Interviewer: The target is a cold shock domain-containing protein from Actinomycetes.

Target sequence: MVQATVRQWDEDEGWGIIDSEETPGGCWANFSMIEMPGYRFLTAGDSVILEWEAGEQDGFDYVAVRITPSPETSKG

Starting nanobody, numbered sequentially along the chain: QVQLQESGGGLVQPGGSLRLSCIASGRTFDLLLMGWFRQVPGKERTFVSGIFWKGGRIYYVNSVKGRFTISRDRAKNTVYLQMNSLKPEDTAVYYCAAFLKSTREMYWGQGTQVTVSS

A model of the two together, with the target as the first chain:
Amino acid sequence: MVQATVRQWDEDEGWGIIDSEETPGGCWANFSMIEMPGYRFLTAGDSVILEWEAGEQDGFDYVAVRITPSPETSKG
Amino acid sequence: QVQLQESGGGLVQPGGSLRLSCIASGRTFDLLLMGWFRQVPGKERTFVSGIFWKGGRIYYVNSVKGRFTISRDRAKNTVYLQMNSLKPEDTAVYYCAAFLKSTREMYWGQGTQVTVSS
Repeated sequence: MVQATVRQWDEDEGWGIIDSEETPGGCWANFSMIEMPGYRFLTAGDSVILEWEAGEQDGFDYVAVRITPSPETSKG
Repeated sequence: QVQLQESGGGLVQPGGSLRLSCIASGRTFDLLLMGWFRQVPGKERTFVSGIFWKGGRIYYVNSVKGRFTISRDRAKNTVYLQMNSLKPEDTAVYYCAAFLKSTREMYWGQGTQVTVSS
């Protein structure tokens, strides 16, 4: 698991890109991978804890397995 | 505000199939997402599948991929969940869920029991 920052999030399609030192080029993620109740979305600039694996999705070399919002969400 | 009515649950043997339906009424012009969650007694509700209403983007929890298929009829404001190859661990109350974009609120149906047992 690694500290990461949300690059962008498409609220209308429920996916986005997360940046971390361990995932150069970006990590693809969708809302179902977010560990929180209810409808789940992120905002660009948010701090998260990222669990990732190697794999291709939409031109990215990394795919999220689990995303945990940080106790304090960074402001964008 | 939106009201949700589920149907289609029941008792079925392992390997069997069920089809759930959920019709939305009220502020359906504002739908962002419809889908299905499930809950086993003593545990929290967990995501099963969802469809983003405008573009039709679909997601599944890994444990149901290849077995469950979500679909929609936009004209009827209805979402369906075709559940095939059912397993005992699929036993739960299945809740239809909807998220409205402008209110940012989640709305739930009353739930329908699905029981997979020999």

Designer: Every structure here is computed, and every verdict on binding comes from a prediction rather than a measurement.

Interviewer: The first variant puts isoleucine in place of Leu32 in the binder's CDR1, where leucine only grazes the target's Glu11, Asp12 and Tyr39. What happens?

Designer: Predicted affinity is about unchanged, so the starting design remains the incumbent, our best so far. Isoleucine just brushes Glu11, and the swap probably matters little at so marginal a contact.

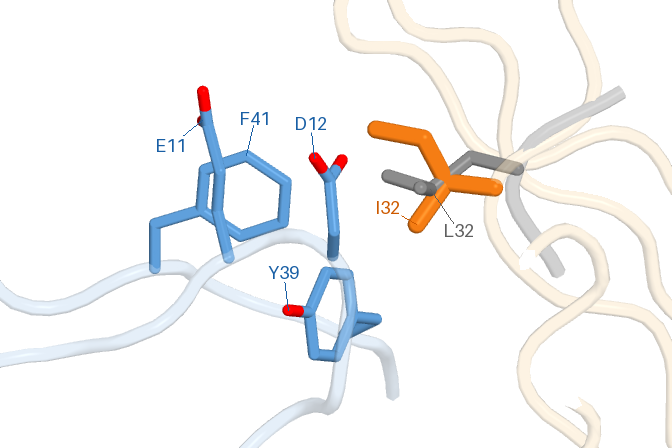
Isoleucine (orange) in place of the binder's Leu32 (gray), with target residues Glu11, Asp12, Tyr39 and Phe41 in blue. The close-ups each come from a single predicted structure, whose polar contacts are dashed; some don't hold up in repeat predictions, and the text doesn't count them.

Interviewer: What about methionine in place of Arg104 in CDR3? The arginine forms a salt bridge with target Glu11 and rests against Phe41.

Designer: The mutation is predicted to be harmless, but is not kept. Methionine loses the salt bridge and retains Phe41, which suggests that nonpolar packing can make up for the charge.

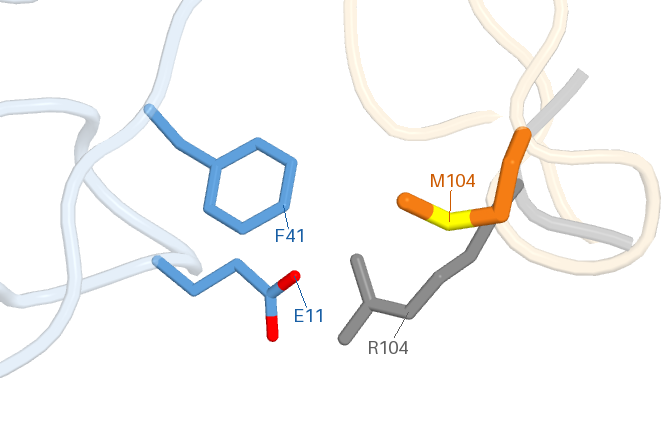
Methionine in place of Arg104, with target Glu11 and Phe41.

Interviewer: In CDR1, Leu33 lies against the target's Phe31 and Tyr39. How does arginine in place of Leu33 fare?

Designer: Predicted affinity falls. The variant cannot be placed reliably on the target, so its contacts are unknown, though a charge plausibly suits those aromatic rings less than leucine does.

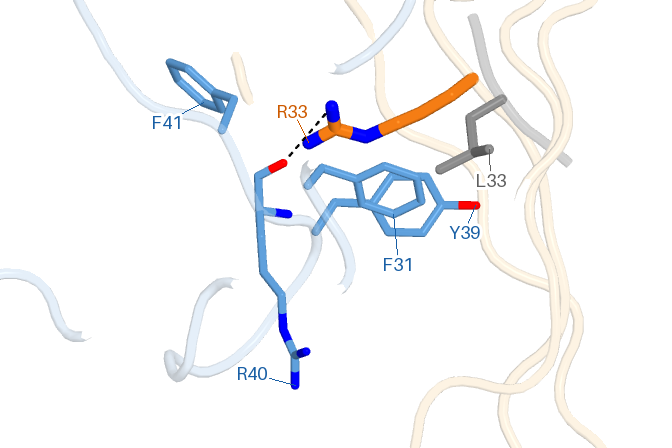
Arginine in place of Leu33, with target Phe31, Tyr39, Arg40 and Phe41.

Interviewer: And valine in place of Met106, a CDR3 residue touching target Gly38 and Tyr39?

Designer: The calculation favors it, and it becomes the incumbent. Valine keeps the Tyr39 contact. Elsewhere, binder Lys54 gains a salt bridge to target Asp12, binder Phe99 reaches target Phe31, and binder Leu100 makes a backbone hydrogen bond to Tyr39. The shorter side chain may let the loop settle closer.

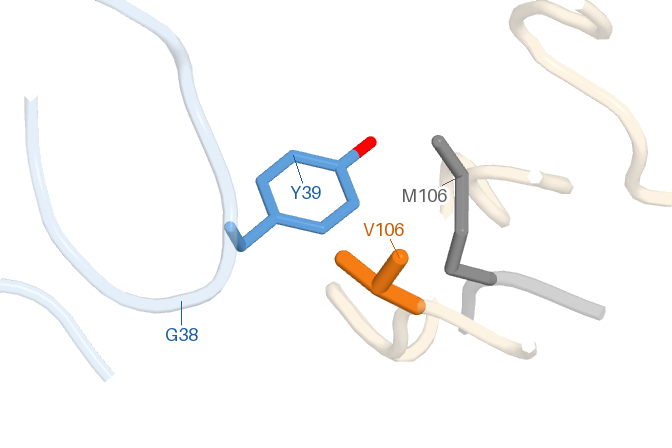
Valine in place of Met106, with target Gly38 and Tyr39.

Interviewer: Gly55 in CDR2 hardly reaches target Glu13. What does lysine in place of Gly55 do?

Designer: It comes out about level by the score, so glycine stays. Lysine lies along Glu13 and forms a salt bridge with it, but the cost of shedding water and ordering a flexible side chain may cancel the benefit.

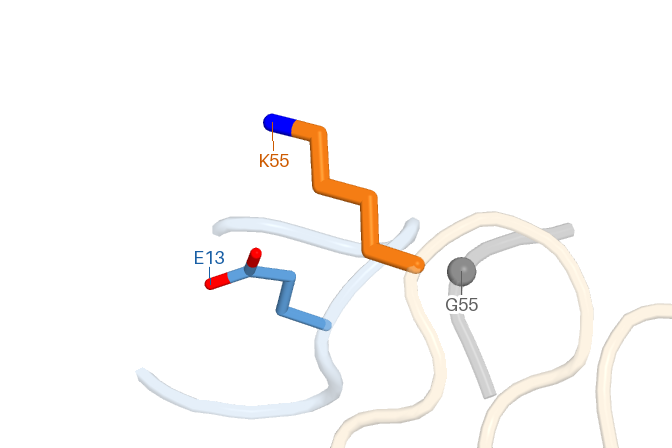
Lysine in place of Gly55, with target Glu13.

Interviewer: The incumbent's Val106 sits against target Tyr39. What about tyrosine in place of Val106?

Designer: That is a predicted loss. The new ring touches target Gly38 and Tyr39, but binder Tyr59 loses its packing with target Gly14, and the recently gained contacts of binder Phe99 and Leu100 disappear. Its bulk seems to displace other parts of the interface.

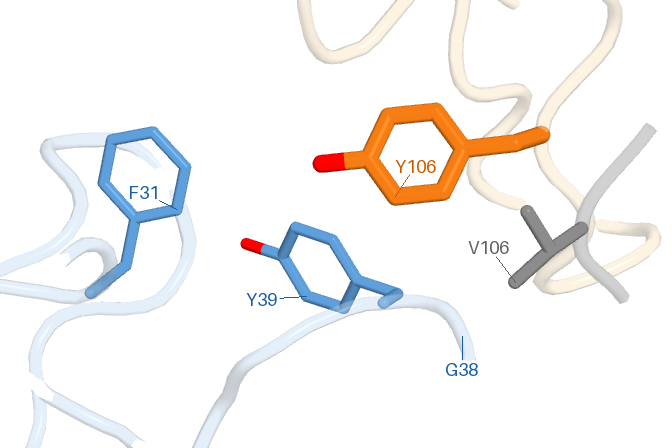
Tyrosine in place of Val106, with target Phe31, Gly38 and Tyr39.

Interviewer: Tyr59 in CDR2 hydrogen-bonds to the backbone of target Glu13 and Gly14, and leans on Gly14 and Asn30. What follows from asparagine in place of Tyr59?

Designer: Predicted affinity falls sharply, and no trustworthy complex emerges. Asparagine can form hydrogen bonds, but is probably too short to reach the same backbone or cover the same surface.

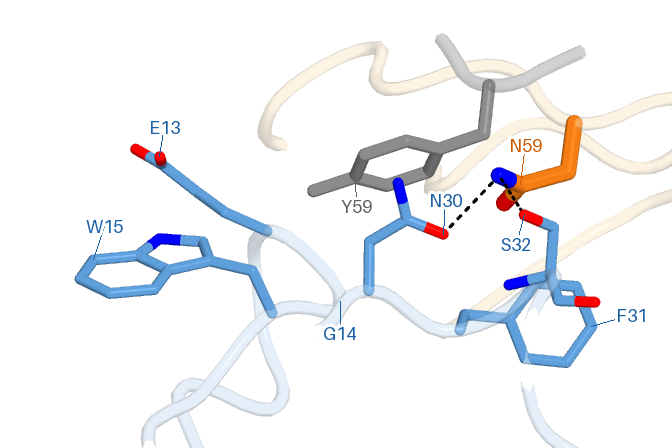
Asparagine in place of Tyr59, with target residues including Glu13, Gly14 and Asn30.

Interviewer: With those same contacts at stake, how about arginine in place of Tyr59?

Designer: It is strongly disfavored by the calculation, again without a dependable structure. Length and hydrogen bonding are apparently not enough, and the site may need a flat ring that holds a hydroxyl in position.

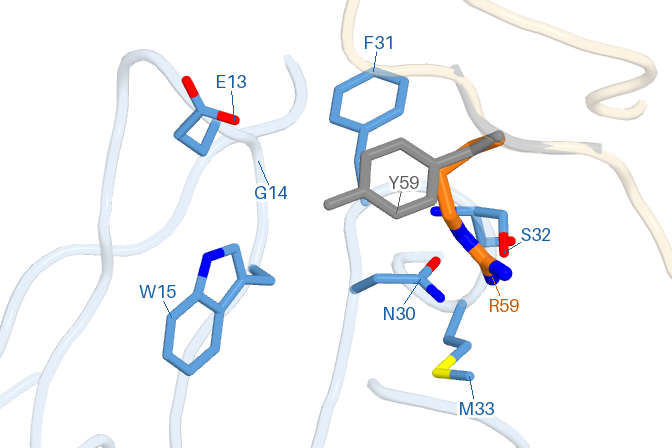
Arginine in place of Tyr59, laid onto the incumbent's pose, with target residues including Glu13, Gly14 and Asn30.

Interviewer: Consider tyrosine in place of Phe99 in CDR3, where phenylalanine contacts the target's Phe31, Tyr39 and Arg40.

Designer: Predicted affinity rises, and the incumbent now carries Tyr99 with Val106. The ring keeps Phe31 and Tyr39. Binder Leu32 now meets target Tyr39, binder Tyr59 meets target Trp28, and binder Arg57 forms a salt bridge with target Asp58, although the binder's Lys54 salt bridge and Leu100 hydrogen bond go. The benefit may come from this wider adjustment.

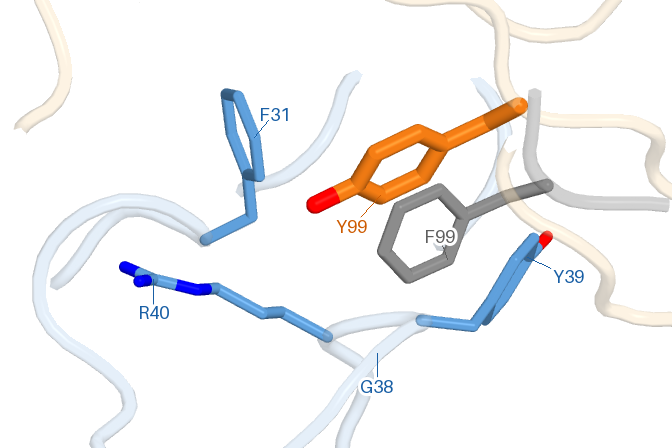
Tyrosine in place of Phe99, with target Phe31, Gly38, Tyr39 and Arg40.

Interviewer: The next variant combines lysine in place of Gly55, phenylalanine in place of Tyr99 and methionine in place of Val106. The glycine has no stable contact, the tyrosine touches target Phe31 and Tyr39, and the valine touches target Gly38 and Tyr39.

Designer: Together they bring a large predicted loss. Lys55 rests on target Glu13, Phe99 trades target Phe31 for Phe41, and Met106 makes no lasting contact. Binder Leu32 and Phe52 also pick up Phe41, while Arg104 loses it. Undoing two favored mutations is the likely cause, though no single change can be blamed.

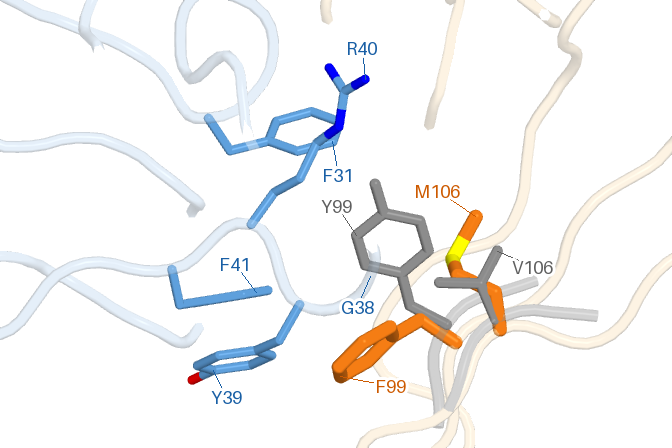
Phenylalanine in place of Tyr99 and methionine in place of Val106, with target residues including Phe31, Tyr39 and Phe41.

Interviewer: What about asparagine in place of Glu105, a CDR3 residue that only skims target Tyr39?

Designer: The calculation is essentially indifferent, and the incumbent stands. Asparagine skims Tyr39 too, so this side chain probably contributes little.

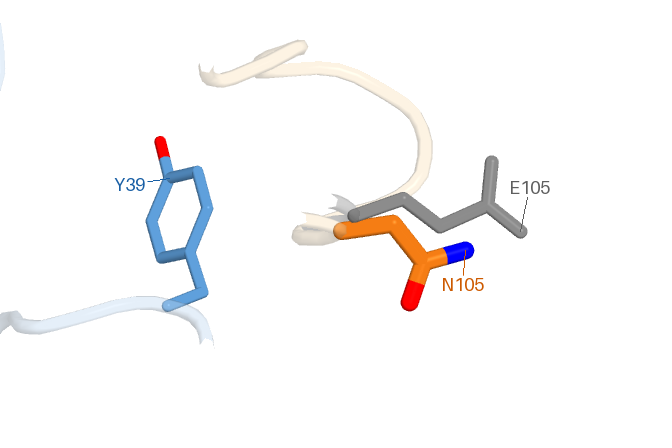
Asparagine in place of Glu105, with target Tyr39.

Interviewer: Phe52 in CDR2 covers the target's Asp12, Glu13, Gly14 and Phe31. How does histidine in place of Phe52 compare?

Designer: It is far inferior by the score, and its position on the target is uncertain. A smaller, more polar ring presumably cannot supply the same broad packing.

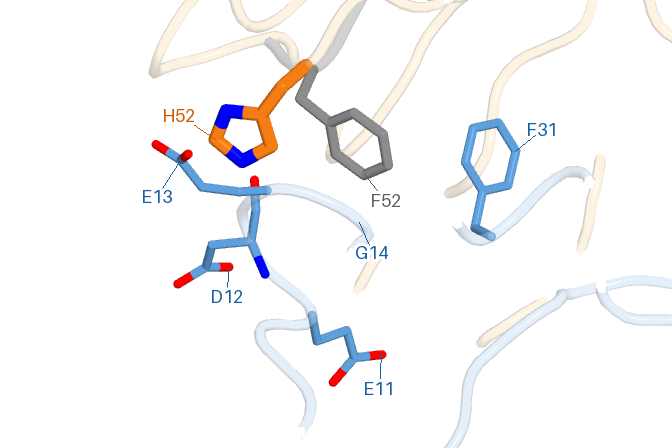
Histidine in place of Phe52, laid onto the incumbent's pose, with target residues including Asp12, Glu13, Gly14 and Phe31.

Interviewer: Binder Arg104 now pairs with target Glu11 and lies against Tyr39 and Phe41. What does aspartate in place of Arg104 do?

Designer: It is predicted to be very harmful. Aspartate holds no stable contact, binder Leu32 loses target Glu11 and Tyr39, and binder Tyr99 loses target Phe31, though binder Lys101 gains a salt bridge to Glu11. Since methionine is tolerated in the starting design, the trouble is probably lost packing and a negative charge near Glu11, more than the missing positive charge.

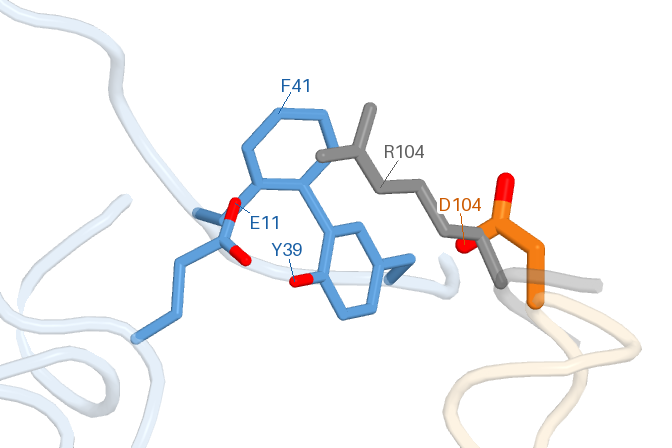
Aspartate in place of Arg104, with target Glu11, Tyr39 and Phe41.

Interviewer: And phenylalanine in place of Val106, where the binder's valine contacts target Gly38 and Tyr39?

Designer: Predicted affinity falls steeply. Phenylalanine keeps both contacts and binder Leu33 gains Tyr39, but binder Leu32 and Arg104 lose that tyrosine, and binder Tyr99 loses target Phe31. The ring probably crowds its neighbours out of position.

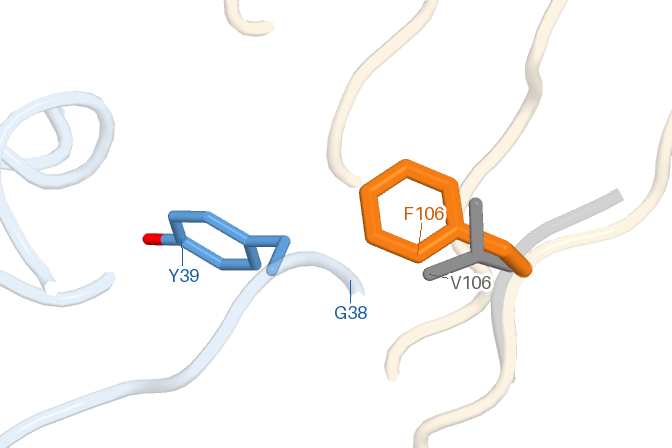
Phenylalanine in place of Val106, with target Gly38 and Tyr39.

Interviewer: Another variant has serine in place of Asp30, tyrosine in place of Leu33 and tryptophan in place of Val106. In CDR1, Asp30 has no regular partner and Leu33 touches target Phe31, while the valine meets target Gly38 and Tyr39.

Designer: The calculation strongly disfavors the combination. Ser30 stays out of contact, Tyr33 keeps Phe31, and Trp106 presses on Phe31 and Tyr39 while hydrogen-bonding to the latter's backbone. Despite other new aromatic contacts, binder Leu32, Arg57 and Tyr59 lose target Tyr39, Asp58 and Trp28, respectively. Added bulk may shift the binder, but the mutations' effects cannot be separated.

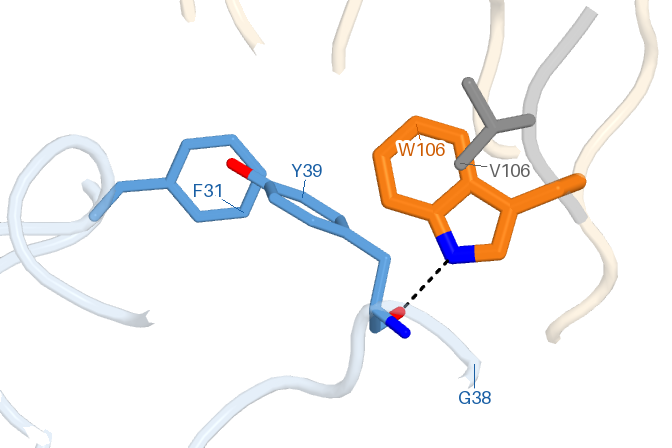
Tryptophan in place of Val106, with target Phe31, Gly38 and Tyr39.

Interviewer: How does tyrosine in place of Val106 fare now that the binder has Tyr99? The valine still touches target Gly38 and Tyr39.

Designer: This time the predicted loss is large. The new ring scarcely meets Tyr39, and binder Leu32, Tyr59 and Tyr99 lose target Tyr39, Trp28 and Phe31, respectively. That again suggests too little room for an aromatic side chain.

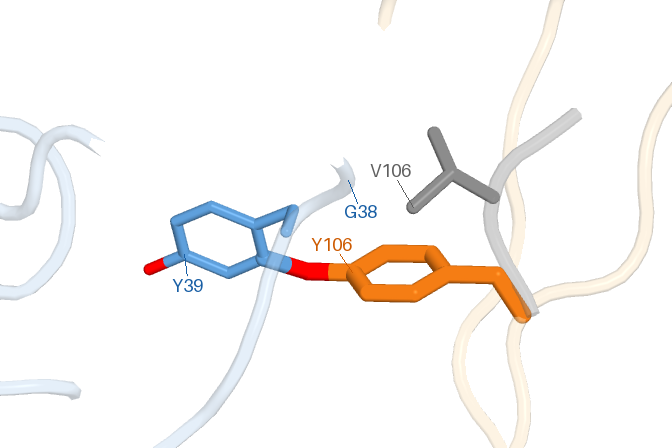
Tyrosine in place of Val106, with target Gly38 and Tyr39.

Interviewer: What about isoleucine in place of Leu32, lysine in place of Gly55 and arginine in place of Ser102 together? The leucine contacts target Glu11, Asp12 and Tyr39, while neither the glycine nor the CDR3 serine has a consistent partner.

Designer: This variant is superior by the score and becomes the incumbent. Ile32 keeps leucine's contacts, Lys55 lies against target Glu13 and forms a salt bridge with it, and binder Lys101 gains packing with target Glu11. Arg102 makes no stable contact. Extra positive charge may complement the acidic target loop, but the credit cannot be assigned: the first two mutations are each neutral in earlier designs, and the third never appears alone.

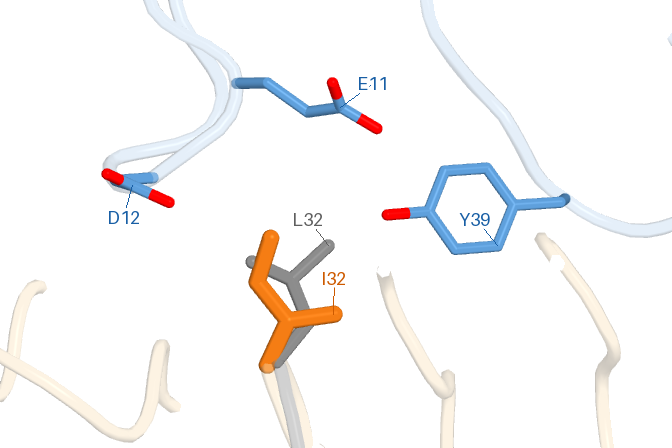
Isoleucine in place of Leu32, with target Glu11, Asp12 and Tyr39.

Interviewer: Which design is best overall?

Designer: The one carrying Ile32, Lys55, Tyr99, Arg102 and Val106. Its predicted affinity is far above that of the start, and its interface is modelled with confidence.

Final sequence: QVQLQESGGGLVQPGGSLRLSCIASGRTFDLILMGWFRQVPGKERTFVSGIFWKKGRIYYVNSVKGRFTISRDRAKNTVYLQMNSLKPEDTAVYYCAAYLKRTREVYWGQGTQVTVSS

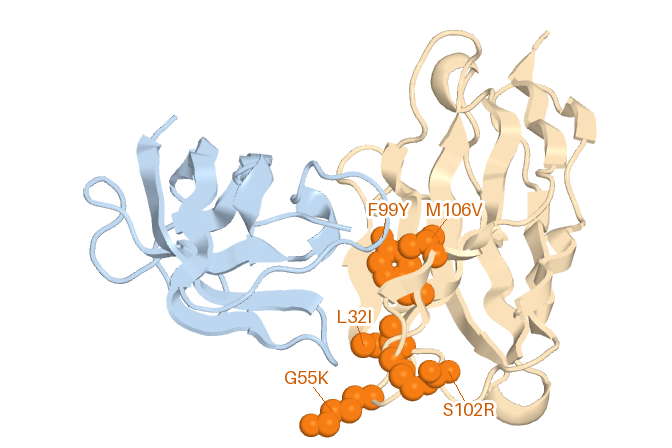
The final complex, with the target pale blue, the binder pale orange and the side chains that differ from the start as orange spheres.

Interviewer: What does this target want from a binder?

Designer: The predictions favor aromatic and nonpolar packing around the target's Phe31 and Tyr39. In the binder, that means tyrosine at 99, a compact valine at 106, and aliphatic side chains at 32 and 33. Framework Phe47 also rests on target Phe31 and Ser32, though no variant tests it. In CDR2, the calculation strongly favors keeping Phe52 over the target's Asp12 to Gly14 and Tyr59 hydrogen-bonded to the Glu13 backbone.

Around that core, the favored design offers positive charges. Binder Arg104 pairs with target Glu11, Lys101 with Asp12, Lys55 with Glu13, and Arg57 with Glu13 and Asp58. A single salt bridge need not change predicted affinity, and at 104 a long side chain that reaches target Phe41 seems to matter more.

The predictions argue against aromatic bulk at binder position 106, aspartate at 104, arginine at 33, histidine at 52, and asparagine or arginine at 59. They favor side chains that fit while leaving the surrounding packing intact.